The target was a TipAS antibiotic-recognition domain-containing protein from Bacillota.

Target sequence: MNDTAMEAQSFNEDMVHFLQEGLSVNTPQVLDRVKEHLSFLESKGHPSTPQDFLNQTEFFITDDYHRNMLEQQQVGYSYYLNKVASNYLSNQ

Starting nanobody, numbered sequentially along its chain: QVQLAETGGGLVQPGGARTLSCAASESIRRIYAVGWYRQAPGKPRELVAEIIHSGRTKYGDSLKGRFTISRDNAANTVNLQMNNLAPEDTALYYCNAEKLEGFAGESYWGQGTQVTVSS

The two are predicted to dock like this:
């Protein structure tokens, strides 16, 4: 598994865990993990701005395949990600 | 795996117009972003236009509002309307798709279609 796939898996697991623990979208731990993720993507030449992340989470809500994949992991997860992204962008 | 096929290239007179079409092998509604890039001989490839799933668009700086990208969900194509073409628009035009699989993305490219603007 390459570094990008490992980060994608790790980020997904961390974010699901945060939701399951009841951490709000404003929690510093949640926002710091997003910052770490975006810094990784930047280092690999992938879309990495806060706006890019928000756009991706909007896609996850509107695309049935991705929405179902995320919701299978935890009810509300796709919407949690979108709110995290929106809040992260607002704090920049 | 997404396959992309560009059509609509060819020879055009200065000041003329042309529509390029990109057909995708899967539903464009499942693709995060589709865009047009171009590469002229001896120059780096550059963004012409991009449309993402929400309908938001962005354009390369040098186009001066002459180009418009749009989606046709019924035809499953992403189209580039080019107006007021000039010799500097001569290039090989590529369709690009960014497909997301969770938090990982894959980029797919077409073979390109040549647009040649000559007097």
């Amino acid at each position: 598994m390459n570094d990008t796939a490992m980060e994608a898996q790790s980020f997904n697991e961390d974010m699901v865990h945060f939701l399951q623990e009841g951490l709000s979208v404003n929690t510093p731990q949640v926002l710091d993990r997003v910052k770490e993720h975006l810094s990784f993507l930047e280092s690999k030449g992938h879309p990495s701005t806060p706006q890019d992340f928000l756009n991706q989470t909007e896609f996850f809500i509107t695309d049935d395949y991705h929405r179902n994949m995320l919701e299978q992991q935890q009810v509300g997860y796709s919407y949690y990600l979108n709110k995290v992204a929106s809040n992260y962008l607002s704090n920049q | 795996q997404v396959q992309l096929a560009e059509t609509g290239g060819g020879l055009v007179q200065p000041g003329g117009a042309r529509t390029l079409s990109c057909a995708a092998s899967e539903s464009i509604r499942r693709i995060y972003a589709v865009g047009w890039y171009r590469q002229a001989p001896g120059k780096p490839r550059e963004l012409v236009a991009e449309i993402i799933h929400s309908g938001r668009t962005k354009y390369g700086d040098s186009l001066k509002g002459r180009f418009t990208i749009s989606r046709d969900n019924a035809a499953n194509t992403v189209n580039l309307q080019m107006n007021n073409l000039a010799p500097e628009d001569t290039a090989l035009y590529y369709c690009n798709a960014e497909k997301l699989e969770g938090f990982a993305g894959e980029s797919y490219w077409g073979q390109g279609t040549q647009v040649t603007v000559s007097s």

Nothing was measured in a lab; every structure and every outcome here was a computer prediction.

Tyr32Gly/Leu100Tyr, when placed in the starting nanobody, shifted predicted binding sharply for the worse. In CDR1, Tyr32 had rested against the target's Asn55, Gln56 and Phe59. In CDR3, Leu100 had touched target Gln56, Phe59 and Phe60 while its backbone hydrogen-bonded to His66. The mutant could not be placed reliably on the target, so its contacts were unknown and neither substitution could be singled out. The starting design remained the incumbent, the best design so far.

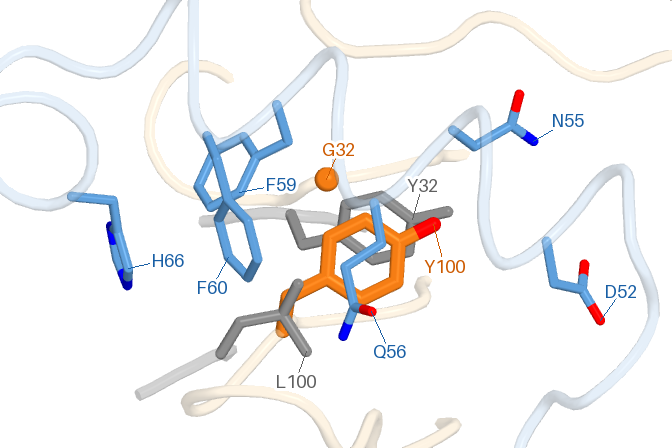
Tyr32Gly/Leu100Tyr, with old side chains in gray, new ones in orange, and target residues, including Asn55, Gln56, Phe59 and Phe60, in blue. Dashes in these pictures mark polar contacts in a single prediction; a bond that most other predictions lack is treated as absent in the text.

With Arg29Ser/His53Phe, the modelled association with the target seemed to improve greatly. Position 29 in CDR1 only grazed the target before and after. In CDR2, Phe53 lay against target Glu58 and Phe59 as the histidine had, but gave up a hydrogen bond to the Phe59 backbone. A nonpolar ring may have suited this partly aromatic patch better, although the gain belonged to the pair. Both substitutions entered the incumbent.

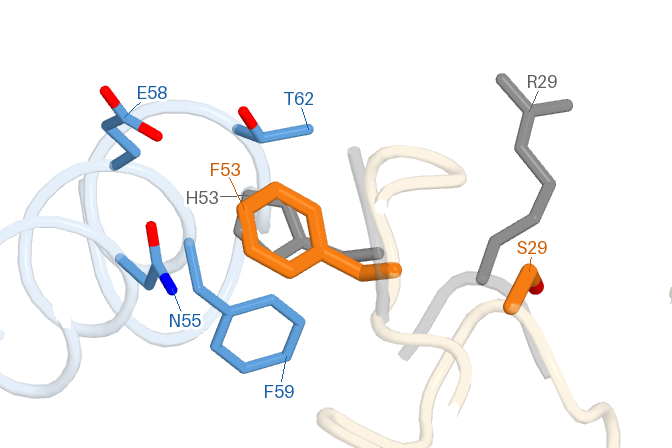
Arg29Ser/His53Phe with target Asn55, Glu58, Phe59 and Thr62.

The prediction for Gly102His/Phe103Val was severely impaired binding. In CDR3, the Gly102 backbone had hydrogen-bonded to target His66, and Phe103 had nestled among target Ala8, Phe11, Asn12, Phe60 and Leu81, a largely hydrophobic pocket between helices. Valine would probably underfill that space, but with no trustworthy arrangement of the complex, the cause stayed open. The pair was dropped.

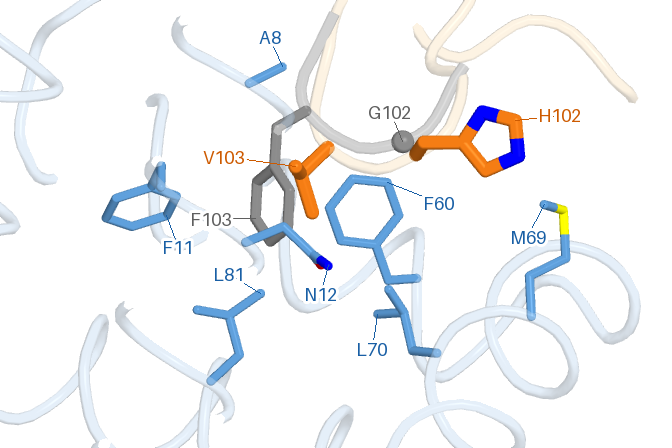
Gly102His/Phe103Val with target Ala8, Phe11, Asn12, Phe60 and Leu81.

Modelling Phe53Tyr suggested much poorer binding, and the incumbent kept its phenylalanine. The tyrosine stayed against target Phe59, exchanged contact with Glu58 for Thr62, and hydrogen-bonded to the Phe59 backbone. Both histidine and tyrosine had now made that bond in designs that fared worse. A polar group must shed water to enter an interface, and here the bond may not have repaid that cost.

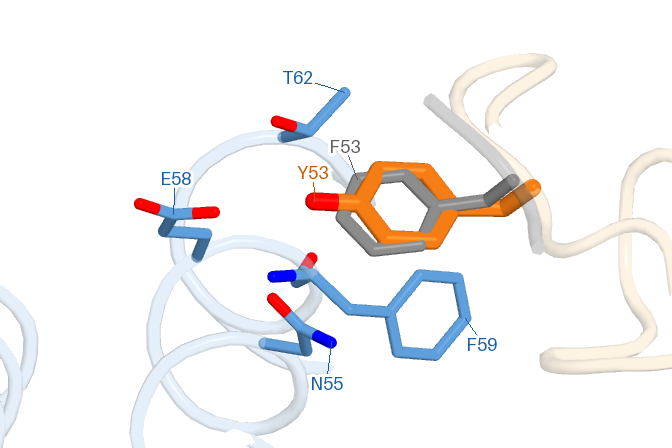
Phe53Tyr beside target Asn55, Glu58, Phe59 and Thr62.

As I read the prediction, Phe103Tyr was a large loss for binding. The substitution added only a hydroxyl to the ring that had sat among target Phe11, Phe60 and Leu81, yet no dependable binding geometry emerged. A plausible inference was that this greasy pocket accommodated extra length or polarity poorly. Phe103 stayed.

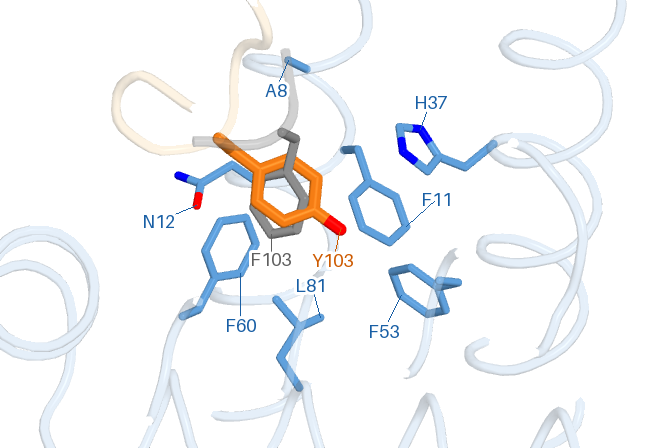
Phe103Tyr among target Phe11, His37, Phe53, Phe60 and Leu81.

Arg56Asp, when introduced into the incumbent, shifted predicted binding favorably and was carried forward. The CDR2 arginine had hydrogen-bonded to target Asn55, whereas the aspartate made no persistent contact with the target. The contacts did not explain the gain, though the result suggested that this hydrogen bond was dispensable.

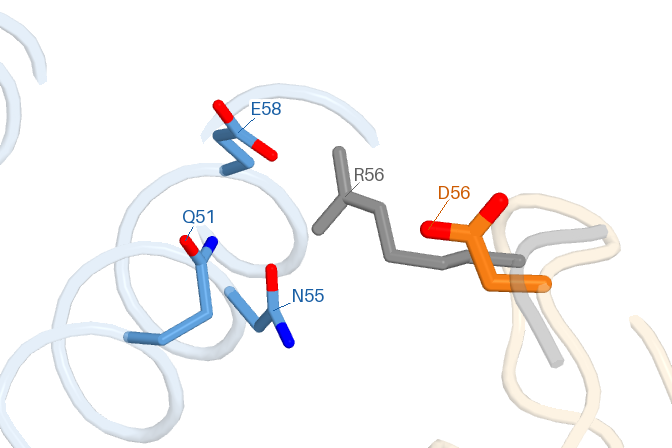
Arg56Asp with target Gln51, Asn55 and Glu58.

With Gly105Lys, the binder's computed association with the target seemed to improve. The CDR3 glycine had made no lasting contact. Lysine reached out to lie against target His46, hydrogen-bond to Ser48 and the Pro47 backbone, and form a salt bridge with Asp52. Its long, positively charged side chain apparently recruited a polar patch that outweighed a lost hydrogen bond between binder Glu101 and target Tyr65. This mutant became the incumbent.

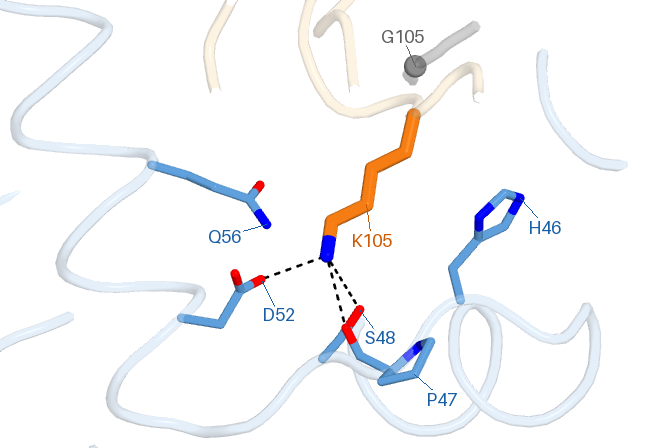
Gly105Lys beside target His46, Pro47, Ser48 and Asp52.

The computed result for Gly102Tyr was strongly impaired binding. The tyrosine leaned on target Asn12 and hydrogen-bonded to Asn12 and Gln73, but the backbone bond to target His66 disappeared, as did the bond from binder Lys105 to target Ser48. Glycine fits tight spaces and backbone angles that other residues resist, so the new contacts may have come at the expense of the loop's fit. Gly102 was retained.

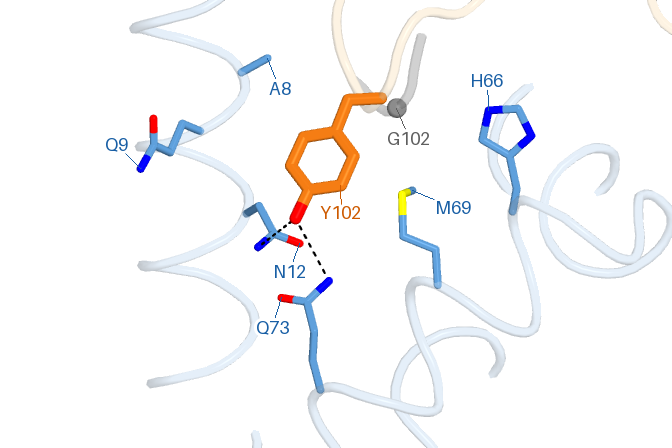
Gly102Tyr with target Asn12, His66, Met69 and Gln73.

Evaluating Phe53Lys/Leu100Pro suggested far poorer predicted binding, and neither substitution was kept. The binder lost the ring that had met target Glu58 and Phe59, along with the leucine that had met Gln56, Phe59 and Phe60. Proline also restricts the backbone and lacks an amide hydrogen, which might have disturbed the loop's bonding to target His66. The modelled complex was too uncertain to test either explanation.

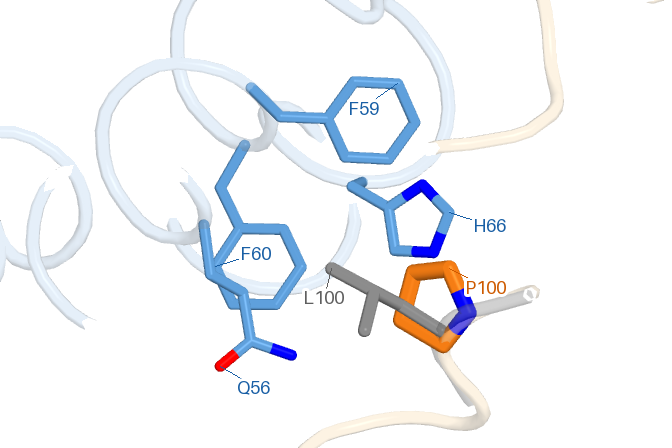
Leu100Pro with target Gln56, Phe59, Phe60 and His66.

To my eye, Ile31Thr/Tyr32Val was a heavy loss for predicted binding. In CDR1, Ile31 had made no stable contact, and threonine merely brushed target Phe59. The incumbent's Tyr32 had hydrogen-bonded to target Asp52 and covered Asn55, Gln56 and Phe59, of which valine reached only Phe59. Binder Lys105 also lost its bond to target Ser48. The shrunken footprint offered a likely reason, though the substitutions were not separated. Both were discarded.

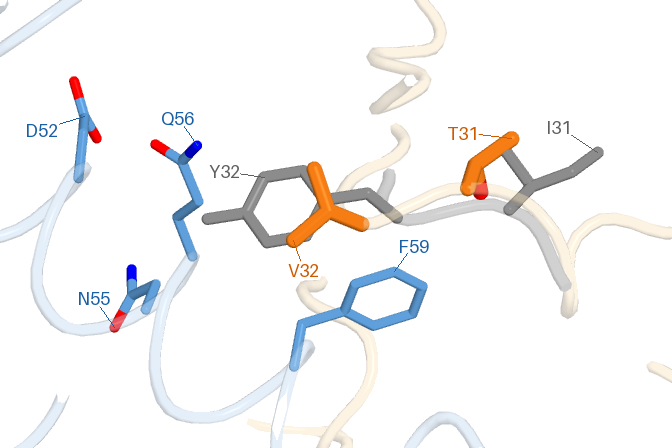
Ile31Thr/Tyr32Val near target Asp52, Asn55, Gln56 and Phe59.

Glu101Asp/Phe103Tyr, once placed in the incumbent, shifted modelled binding very unfavorably and was not retained. Either acidic residue at CDR3 position 101 only skimmed target His66. Tyr103 occupied the pocket, losing target Leu70 but hydrogen-bonding to Tyr77 and, through its own backbone, to Gln56. Meanwhile, binder Lys105 let go of target His46, Pro47 and Ser48. The outcome agreed with that of Phe103Tyr alone, despite the hydroxyl having a partner here.

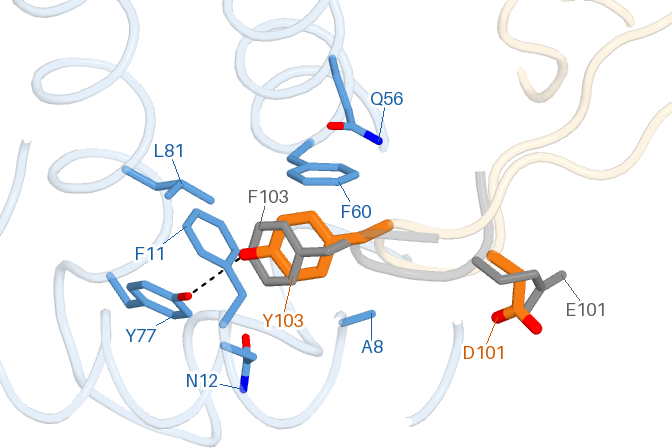
Glu101Asp/Phe103Tyr with target Phe11, Gln56, Phe60, Tyr77 and Leu81.

With Tyr32Phe/Gly102Val, the predicted association seemed to deteriorate badly. Phe32 preserved the ring's packing but could not hydrogen-bond to target Asp52, and the Val102 backbone bonded to target Gln56 instead of His66. Binder Phe103 traded target Leu70 for target Phe53, while Lys105 lost target His46 and Pro47. These changes hinted at a displaced CDR3, but the missing hydroxyl could also have mattered. The incumbent stood.

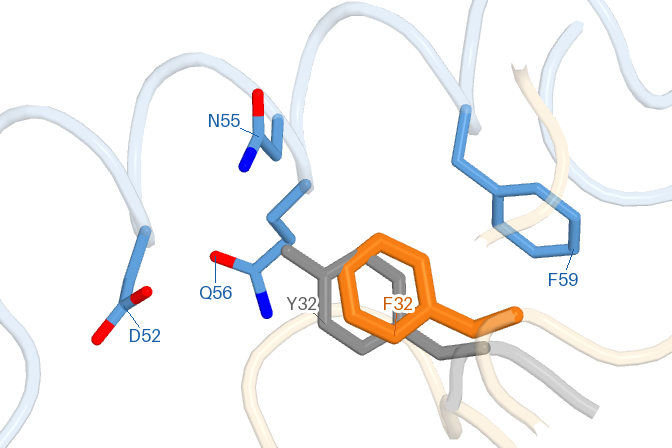
Tyr32Phe beside target Asp52, Asn55, Gln56 and Phe59.

The prediction for Tyr32Glu was impaired binding, so the tyrosine stayed. Glutamate held on to target Phe59 but lost Asn55, Gln56 and the hydrogen bond to Asp52, and binder Lys105 lost its bond to target Ser48. A flexible acid probably could not replace a broad ring, particularly near the like charge of target Asp52.

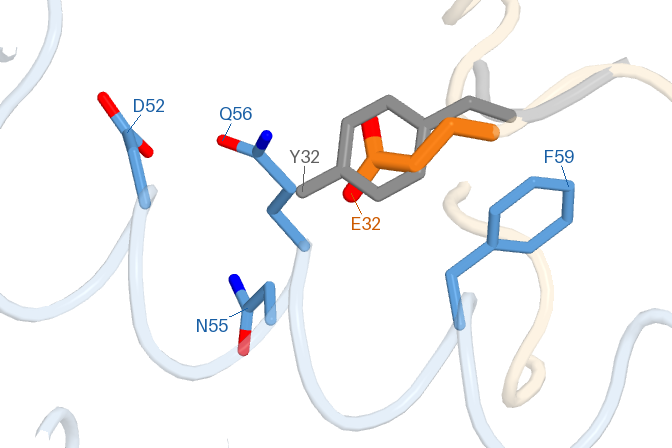
Tyr32Glu with target Asp52, Asn55, Gln56 and Phe59.

Modelling Arg30Ile/Leu100Met pointed to much weaker binding. In CDR1, Arg30 had formed a salt bridge with target Asp63, whereas isoleucine only glanced off Phe59. Met100 reproduced the leucine's contacts with target Gln56, Phe59 and Phe60 and its backbone bond to His66. The broken charge pair was the visible suspect, but methionine's greater flexibility could have carried a cost too. Neither substitution was adopted.

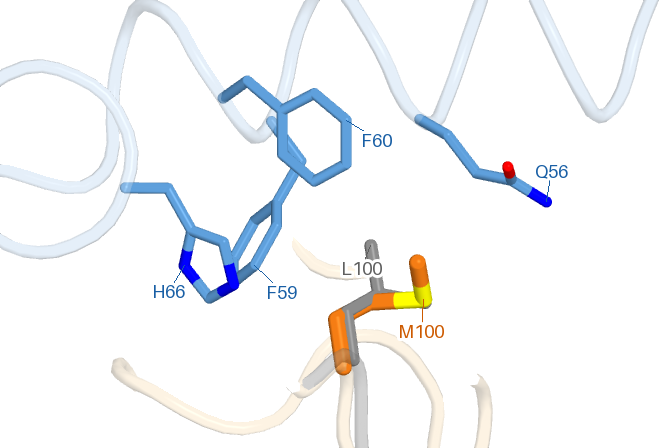
Leu100Met against target Gln56, Phe59, Phe60 and His66.

On my reading, Gly102Phe was a loss for computed binding. The ring found target Tyr65, His66, Met69 and Leu70, but the backbone bond to His66 vanished. Binder Phe103 also lost target Leu70, and Lys105 lost target His46 and Pro47. The setback was milder than with tyrosine, yet again suggested that a side chain here unsettled its neighbours. The incumbent kept glycine.

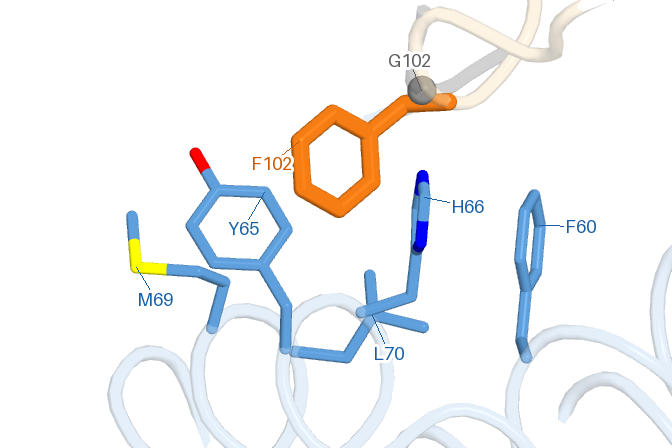
Gly102Phe among target Tyr65, His66, Met69 and Leu70.

Ser29Arg/Ala104Leu, when placed in the incumbent, shifted predicted binding for the better. The restored Arg29 touched target Phe59 as faintly as serine had. In CDR3, Ala104 had scarcely reached target Thr4 and Ala8, whereas leucine settled against Thr4, Ala5 and Ala8. Binder Phe53 gained target Asn55, while Tyr32, Leu100 and Phe103 lost target Gln56, Phe60 and Leu70, respectively. Covering small helix residues with a larger hydrophobic side chain was a plausible benefit, although Ala104Leu was never tested alone. Both substitutions were carried forward.

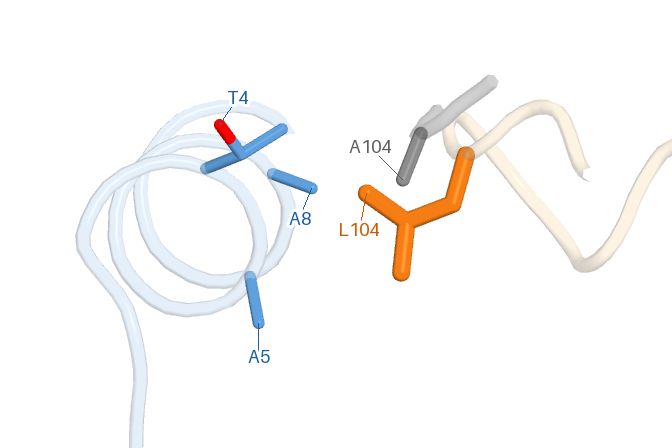
Ala104Leu beside target Thr4, Ala5 and Ala8.

With Phe103Trp, the modelled association seemed to deteriorate steeply. Tryptophan kept target Phe11, Phe60 and Leu81, lost Asn12, and added the target's His37, Phe53, Gln56 and Thr57. Other binder residues gained some packing, but Gly102 lost its bond to target His66, Ile52 left target Asn55, and Leu104 left target Ala5. The larger ring may have fitted only by shifting the rest of the binder. The mutant was set aside.

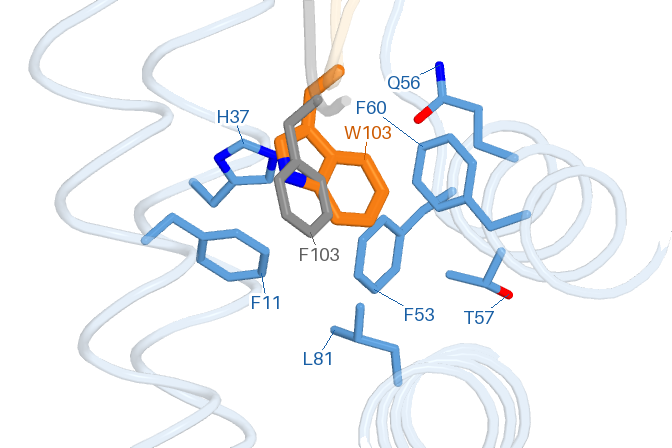
Phe103Trp among target Phe11, His37, Phe53, Gln56, Thr57, Phe60 and Leu81.

The computed outcome for Tyr32Asn was impaired binding. Tyrosine had lain across target Asn55 and Phe59, whereas asparagine hardly reached Phe59, and binder Phe53 also lost contact with target Asn55. As with valine and glutamate, the smaller side chain seemed unable to span this stretch of helix. The incumbent was unchanged.

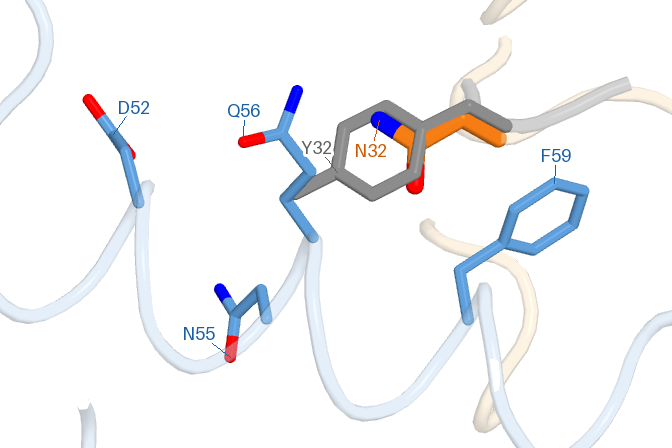
Tyr32Asn near target Asp52, Asn55, Gln56 and Phe59.

The best design overall carried His53Phe/Arg56Asp/Ala104Leu/Gly105Lys, with position 29 back at its original arginine. It was predicted to bind far better than the starting nanobody, and its interface was modelled with confidence.

Final sequence: QVQLAETGGGLVQPGGARTLSCAASESIRRIYAVGWYRQAPGKPRELVAEIIFSGDTKYGDSLKGRFTISRDNAANTVNLQMNNLAPEDTALYYCNAEKLEGFLKESYWGQGTQVTVSS

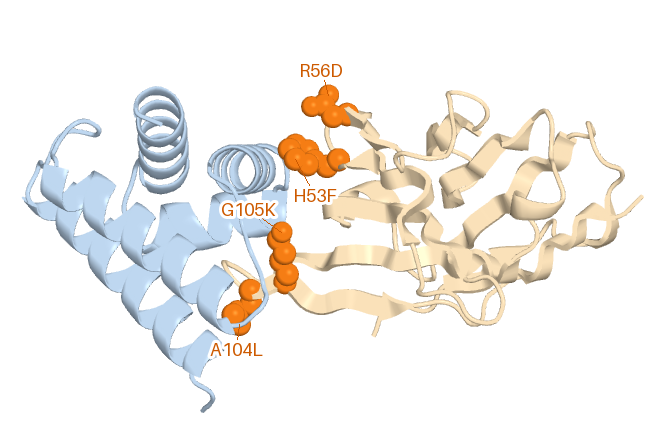
The whole final complex, with the target in pale blue, the binder in pale orange, and side chains that differ from the start as orange spheres.

The predictions favored a binder that placed Phe103 in the pocket formed by target Phe11, Asn12, Phe60 and Leu81, with Gly102 beside it. The backbones of Gly102 and Leu100 held target His66, and Glu101 hydrogen-bonded to target Tyr65. Around target Phe59, the preferred arrangement combined the broad ring of Tyr32, the nonpolar ring of binder Phe53 and the aliphatic Leu100, with Ile52 against target Asn55.

At the edges, the favored designs had a positive Arg30 opposite target Asp63, a hydrophobic Leu104 over target Thr4, Ala5 and Ala8, and aspartate rather than arginine at binder position 56. The evidence for positions 30 and 104 came only from paired substitutions. Lysine was preferred to glycine at 105, although its contacts around target Asp52 were not among those of the final interface.

The predictions argued against shrinking the binder's Tyr32, adding a hydroxyl to its Phe53 or Phe103, enlarging Phe103, or giving Gly102 a bulky side chain. Several such mutants made new contacts and still fared worse, so the favored course was to preserve the aromatic core and the backbone bonds to target His66, and to add contacts from positions that had made few.